User: The target is a DUF4219 domain-containing protein from Austropuccinia psidii MF-1: MNNNDQSNGLQKIIPILTDNNYLEWKLRMIIFLKQRRLYQYCLKQCVPGDGETQTPAVEAKVVDANVEACGIITNFLDSRMFSALITSEEITQNSFLLWNKVNERFASSLFNSKA

The starting minibinder is: MKKKWKDLSKEEKRAKEMKRMKKKIKIHREWKRTGNKKEARKELRKLALEYFKEMPFPEEYKEQAEEYAKSYS

Co-folded model of the target and the binder:
């Protein structure tokens, strides 16, 4: 089973997030978001140019990236997870906030995965 | 659905994503209100299939859209 082989047994497809696959979901999601240059928006609050004067072009780029990243992330959540995490429309426009909410929900699962 | 994702302006892409998100939120709120899981699942599956058809995902994601929709329960 080598990388880049698209056999169904080793697909690198992002699974739907469940209580039992958080680490796999997270790793696949990070890879996918990095390939689209969106992961950086999940790691830092939405601020254009490190606090520089905001221009319409810079602000629009940040807004577009956050909305796109949130769209991708939420499409791999089941309905229970979506309802639990998406408590306002603002969350769907802030990928840093959304990413942190997902990770916080699974913080104990990460420590319990070895049990 | 007319234009391909690659042909959309940045503003058009953002508007489509926000519209899809509002629909998902509305469907989940209606599910909580009525308890009608069957109808909500049907609507969410439809949105998931449309999303994977429109987005520039690898082809294998398009074939798995129904599997993703079935995970709603």
């Amino acid at each position: 089973m080598n990388n880049n082989d698209q056999s169904n047994g080793l697909q690198k497809i992002i699974p739907i997030l469940t209580d039992n696959n958080y680490l796999e979901w997270k790793l696949r999601m990070i890879i996918f978001l990095k390939q689209r240059r969106l992961y950086q928006y999940c790691l830092k609050q939405c601020v254009p140019g490190d606090g520089e004067t905001q221009t319409p072009a810079v602000e629009a780029k940040v807004v577009d990236a956050n909305v796109e990243a949130c769209g991708i992330i939420t499409n791999f959540l089941d309905s229970r997870m979506f309802s639990a995490l998406i408590t306002s429309e603002e969350i769907t426009q802030n990928s840093f906030l959304l990413w942190n909410k997902v990770n916080e929900r699974f913080a104990s699962s990460l420590f319990n995965s070895k049990a | 659905m007319k234009k391909k994702w690659k042909d959309l302006s940045k503003e058009e892409k953002r508007a489509k994503e926000m519209k899809r998100m509002k629909k998902k939120i509305k469907i989940h709120r209606e599910w909580k209100r009525t308890g009608n899981k069957k109808e909500a699942r049907k609507e969410l599956r439809k949105l998931a299939l449309e999303y994977f058809k429109e987005m520039p995902f690898p082809e294998e994601y398009k074939e798995q859209a129904e599997e993703y929709a079935k995970s709603y329960s």

Where do they meet?

Expert: The binder's first helix lies along target residues D64, V67, T74, F82 and E89. Its later helices and loops reach target N75, F76, F32 and the I13 to I16 loop. All structures and binding effects here are computed, not measured, and may be mistaken.

User: Binder Y51 and F52, in the second helix, rest on target N75 and F76 respectively. What do Y51V and F52M do?

Expert: They are predicted to diminish binding, so the starting design remains the incumbent, the best so far. No reliable pose emerges, perhaps because two broad aromatic surfaces are lost together.

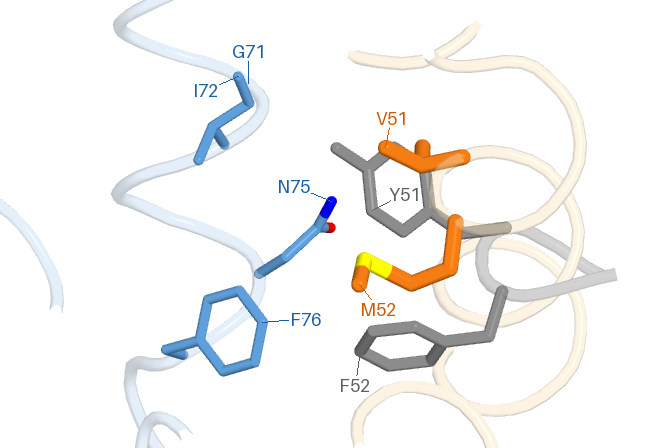
Y51V and F52M near target N75 and F76, with old side chains gray, new ones orange and target residues blue. In every panel, a dashed line is a polar contact in that particular model; only those that persist from model to model count as bonds in the text.

User: In the binder's first helix, R14 forms a salt bridge with target D64 and touches V67, while E17 grazes target V67 and G71. What about R14L with E17M?

Expert: The pair is predicted to be harmful, and the binder's placement becomes uncertain. Leucine cannot form that salt bridge, though methionine may also contribute.

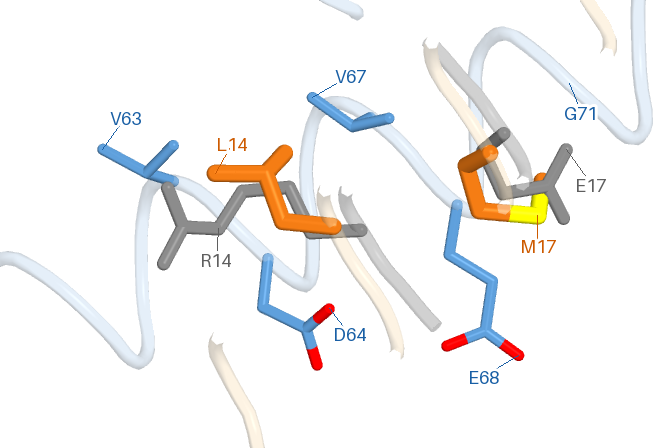
R14L and E17M near target D64, V67 and G71.

User: Suppose R14I replaces that arginine, and Y68D replaces a third-helix tyrosine lying against target I16?

Expert: This variant is less likely to bind, by the model, and has no dependable pose. Losing the charge pair or putting a carboxylate beside isoleucine could each be responsible.

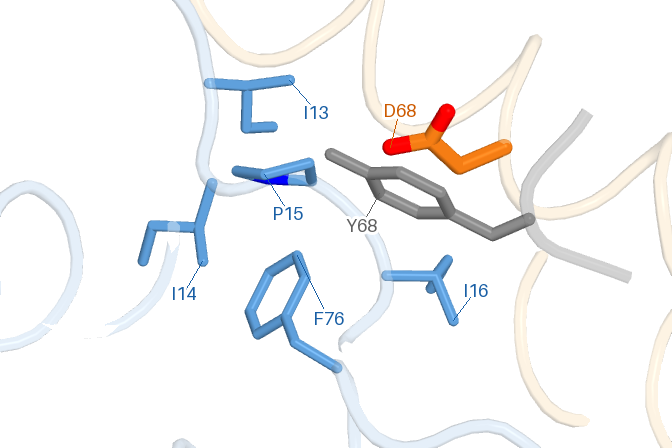
Y68D near target I13 to I16 and F76.

User: Binder M21, in the first helix, contacts target T74, F82 and T92. How does M21Q fare with E17H, at the position grazing target V67 and G71?

Expert: The modelled interface improves greatly, making this the incumbent. H17 sits against target V67 and E68. Q21 still touches target T92 and hydrogen-bonds to T74 and the C70 backbone. Glutamine plausibly satisfies polar groups that methionine only covers, and removing E17 may ease repulsion from target E68, but their shares cannot be separated.

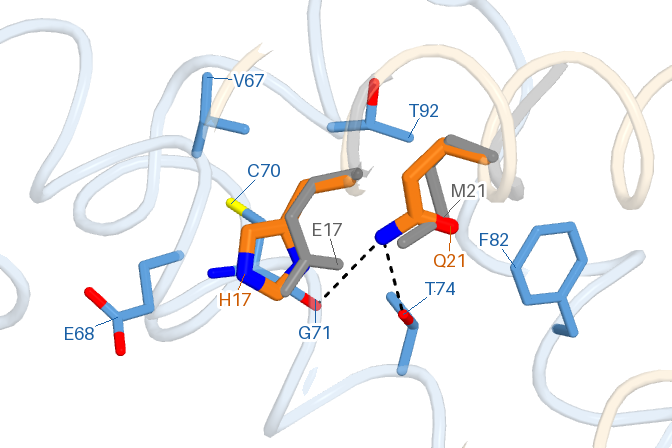
M21Q and E17H near target V67, E68, C70, T74 and T92.

User: Binder K24 hydrogen-bonds to the target's T74 backbone and touches F82; binder K32 hydrogen-bonds to target S83. What follows from K24A and K32R?

Expert: They are predicted to be strongly deleterious, leaving no trustworthy pose. Alanine lacks lysine's reach and donor group, which seems the likelier cause.

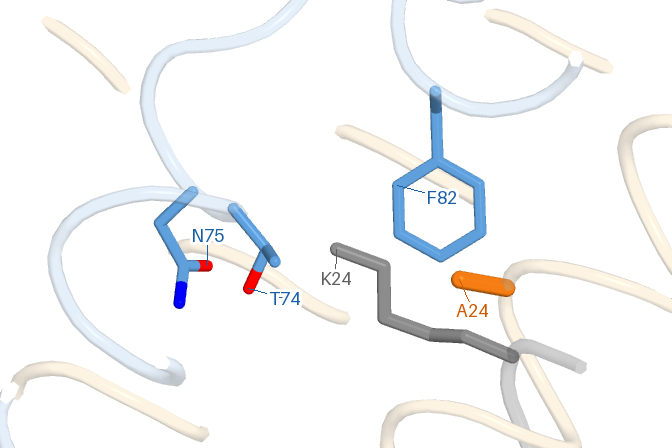
K24A near target T74, N75 and F82.

User: Binder F52 touches target N75 and F76. Binder Y61, in the third helix, meets target I13, I14, F32 and F76 and hydrogen-bonds to the I14 backbone. And with F52K and Y61W?

Expert: Predicted binding diminishes sharply, with no settled arrangement. This greasy patch may tolerate neither a charge nor a larger ring without tyrosine's hydroxyl.

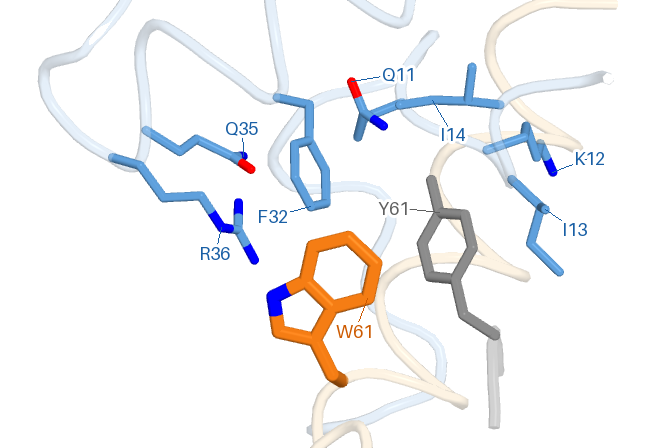
Y61W overlaid on the earlier pose, near target I13, I14 and F32.

User: Binder I25, in the first helix, nestles against target F82, I86 and E89. What does I25L alone do?

Expert: It is predicted to be harmful. Leucine touches the same residues, while binder Y61 loses its packing against target I14. Isoleucine's branching may fit better, but the contacts offer no clear explanation.

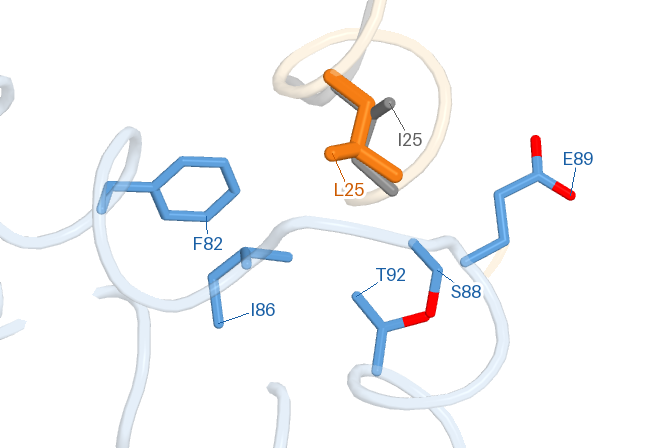
I25L near target F82, I86 and E89.

User: And K24R, at the lysine that meets the target's T74 backbone and F82?

Expert: It is predicted to boost binding and becomes the incumbent. R24 keeps those contacts and adds a hydrogen bond to the target's L77 backbone, while binder S71 and Y72 gain hydrogen bonds to target S79 and N75 respectively. Arginine's broad tip probably reaches more acceptors.

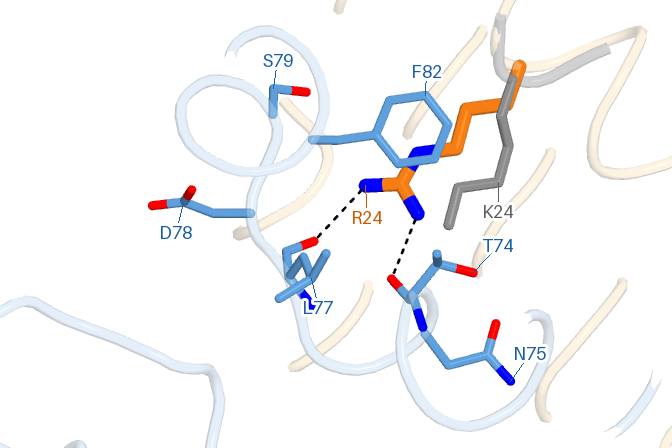
K24R near target T74, L77 and F82.

User: Binder I25 rests on target F82, I86 and E89, and binder H28, a turn along, on target S79 and F82. What of I25T with H28N?

Expert: The modelled interface deteriorates severely, and no convincing pose remains. These smaller, polar side chains probably cover target F82 poorly.

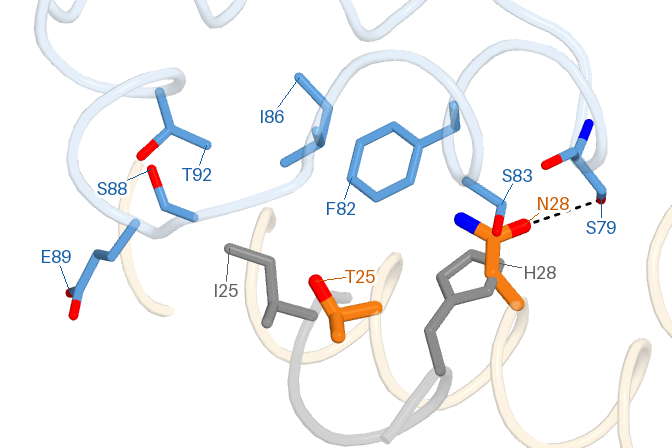
H28N and I25T near target S79, F82 and I86.

User: Binder K22 touches target E89, and binder Y72, near the chain's end, hydrogen-bonds to target N75 and S79. How do K22P and Y72V fare?

Expert: The variant is far less likely to bind, by the model, and its position is unresolved. Proline may disrupt the first helix, and valine lacks tyrosine's ring and hydroxyl.

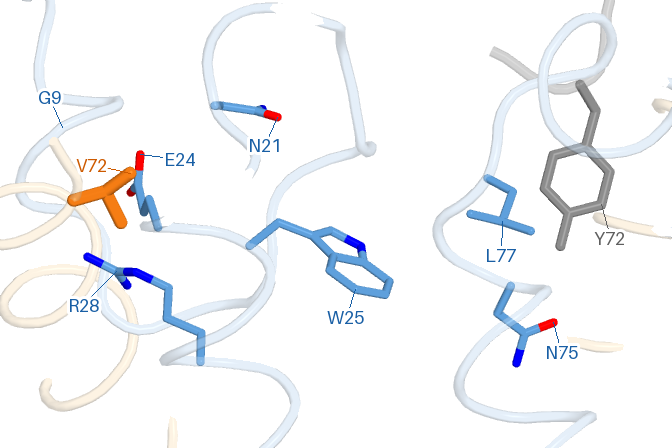
Y72V overlaid on the earlier pose, near target W25, R28 and N75.

User: What about H28W, changing only the histidine against target S79 and F82?

Expert: It is predicted to be very harmful. With no reliable pose to inspect, crowding by the larger ring is only a guess.

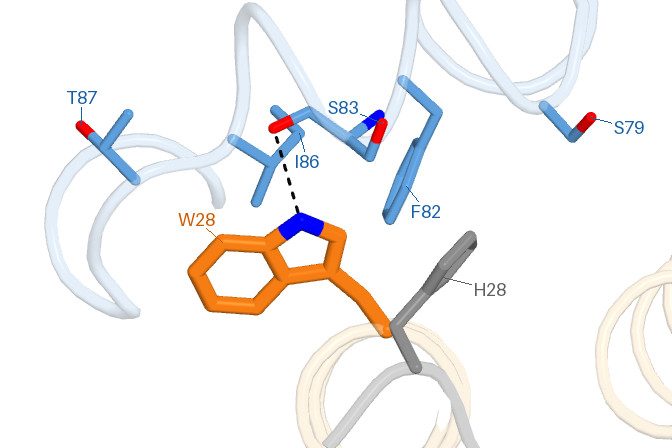
H28W near target S79, F82 and S83.

User: Next are I25K, facing target F82, I86 and E89, and P58H, at a loop proline touching target F32. What happens?

Expert: Predicted binding falls steeply, without a credible pose. Despite nearby target E89, lysine probably suits this largely nonpolar spot badly, and losing proline may loosen the loop.

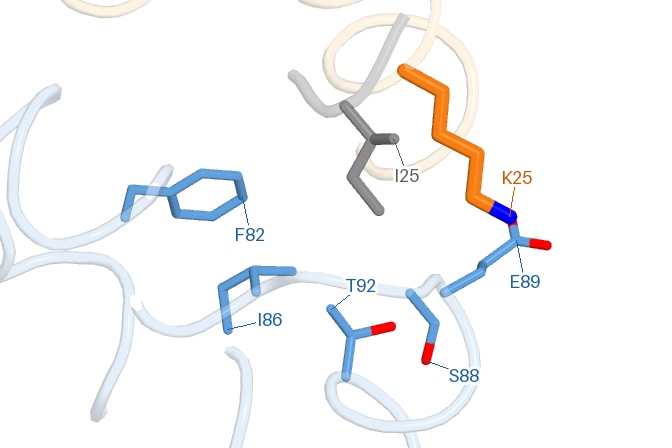
I25K overlaid on the earlier pose, near target F82, I86 and E89.

User: Binder Y51 leans on target N75, and loop residue P56 just brushes target R36. What do Y51F and P56D bring?

Expert: They are predicted to be highly beneficial, giving a new incumbent. F51 contacts target G71, I72 and N75, while binder R24 gains a bond to target T74 and gives up the one to L77. Shedding the hydroxyl may let the ring settle onto nonpolar surface. D56 still only brushes target R36, though charge attraction could contribute.

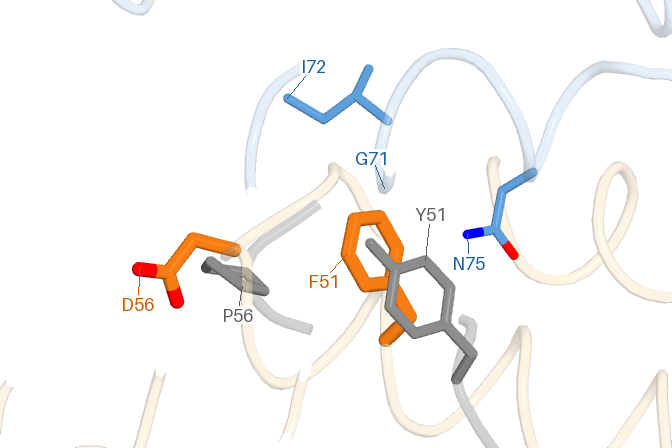
Y51F and P56D, with target G71, I72 and N75.

User: Binder H17 now rests on target V67. Does H17N matter?

Expert: It is predicted to be neutral, and the incumbent stays. N17 scarcely reaches target V67, suggesting that histidine's packing there is dispensable.

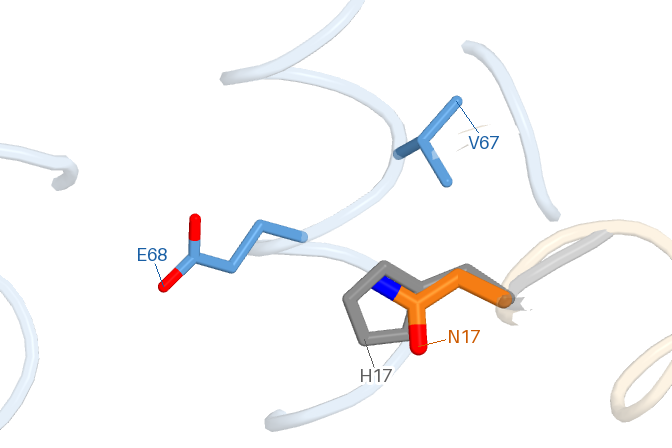
H17N near target V67 and E68.

User: Binder R14 touches target V63 and pairs with D64, and binder Y72 lies against target S79. How about R14V and Y72H?

Expert: The modelled interface deteriorates. V14 touches target V63, D64 and V67 without a salt bridge, and H72 makes no lasting contact. Every hydrophobic replacement of R14 is predicted to do worse, hinting that its charge matters, though each comes with another substitution.

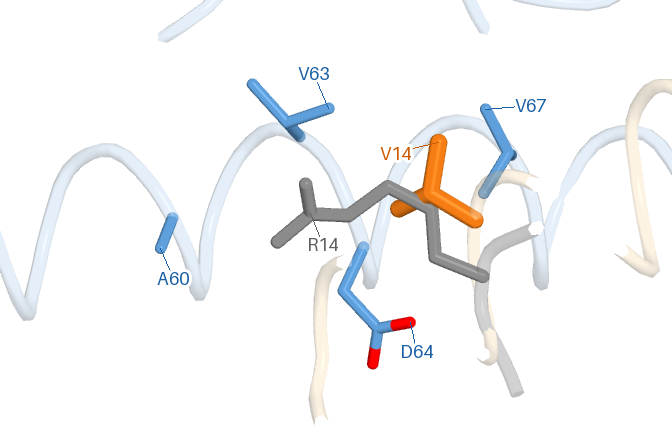
R14V near target V63, D64 and V67.

User: Binder E60, in the third helix, touches target I13. What if E60L joins Y72N, at the tyrosine beside target S79?

Expert: Together they are predicted to diminish binding greatly. L60 keeps the contact with target I13, but N72 has no stable partner. Tyrosine's loss may be the cost, although leucine cannot be cleared.

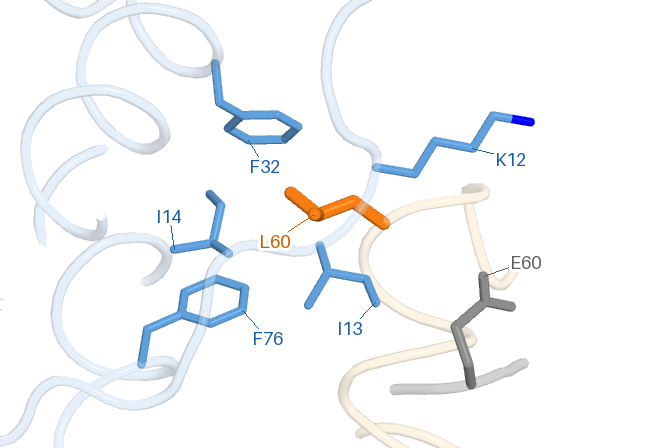
E60L near target I13 and F76, with the old binder overlaid on the new pose.

User: Binder F51 covers target G71, I72 and N75, and loop residue F57 covers target F32, I72 and F76. What do F51D and F57L do?

Expert: They are predicted to be severely deleterious. D51 hydrogen-bonds to target N75 but leaves G71 and I72, and L57 retains only target F32. The new bond apparently cannot repay the lost hydrophobic packing.

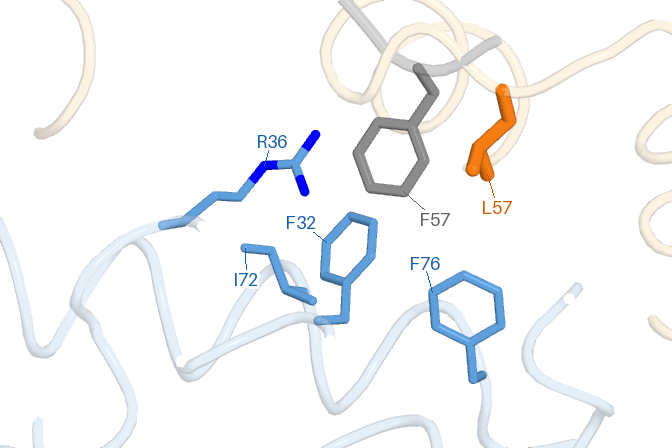
F57L near target F32, I72 and F76.

User: And F51W with F52L, where the binder's rings span target G71, I72, N75 and F76?

Expert: This variant is much less likely to bind, by the model. W51 only skims target N75, and L52 holds no consistent contact. Size and shape seem to matter here, beyond hydrophobicity.

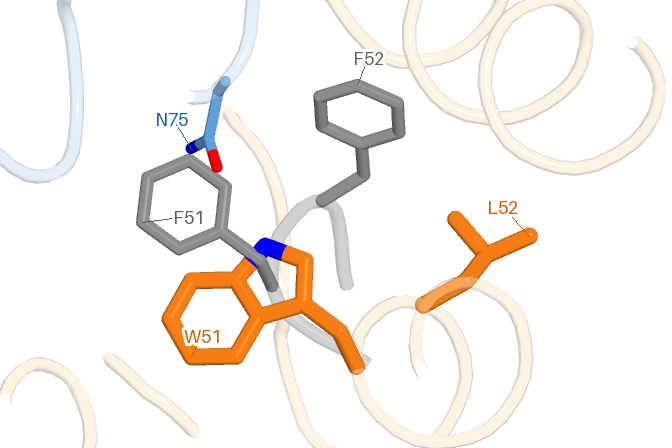
F51W and F52L near target N75, with the old binder overlaid on the new pose.

User: Which design comes out best?

Expert: The incumbent carrying E17H, M21Q, K24R, Y51F and P56D has a confidently modelled interface and is predicted to bind far better than the start: MKKKWKDLSKEEKRAKHMKRQKKRIKIHREWKRTGNKKEARKELRKLALEFFKEMDFPEEYKEQAEEYAKSYS

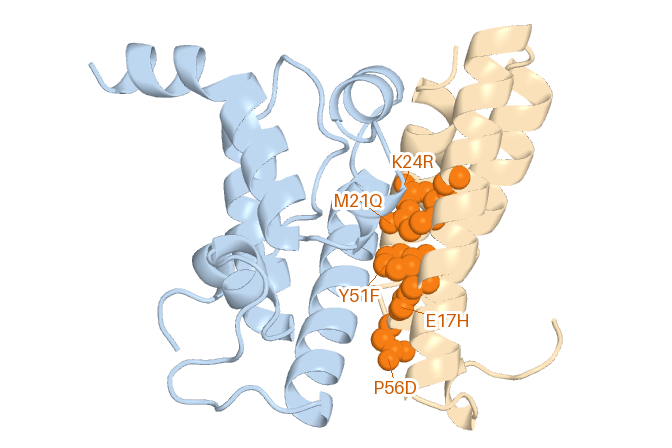
The final complex, with the target pale blue, the binder pale orange and side chains that differ from the start as orange spheres.

User: What does this target want from a binder?

Expert: The predictions favor hydrogen-bonding side chains, binder Q21 and R24, around target T74, and binder R14 opposite target D64. Beside target F82, they favor isoleucine at binder position 25 and histidine at 28. Over target I72, F76, F32 and I13, they favor binder F51, F52, F57 and Y61, with binder Y72 by target S79. Binder position 17 accepts histidine or asparagine.

They disfavor charges on the hydrophobic patches, proline within the first helix, and shrinking the aromatic side chains or enlarging them to tryptophan. Most of these lessons come from paired substitutions; the most direct are the predicted preferences for R24 over lysine, I25 over leucine and H28 over tryptophan.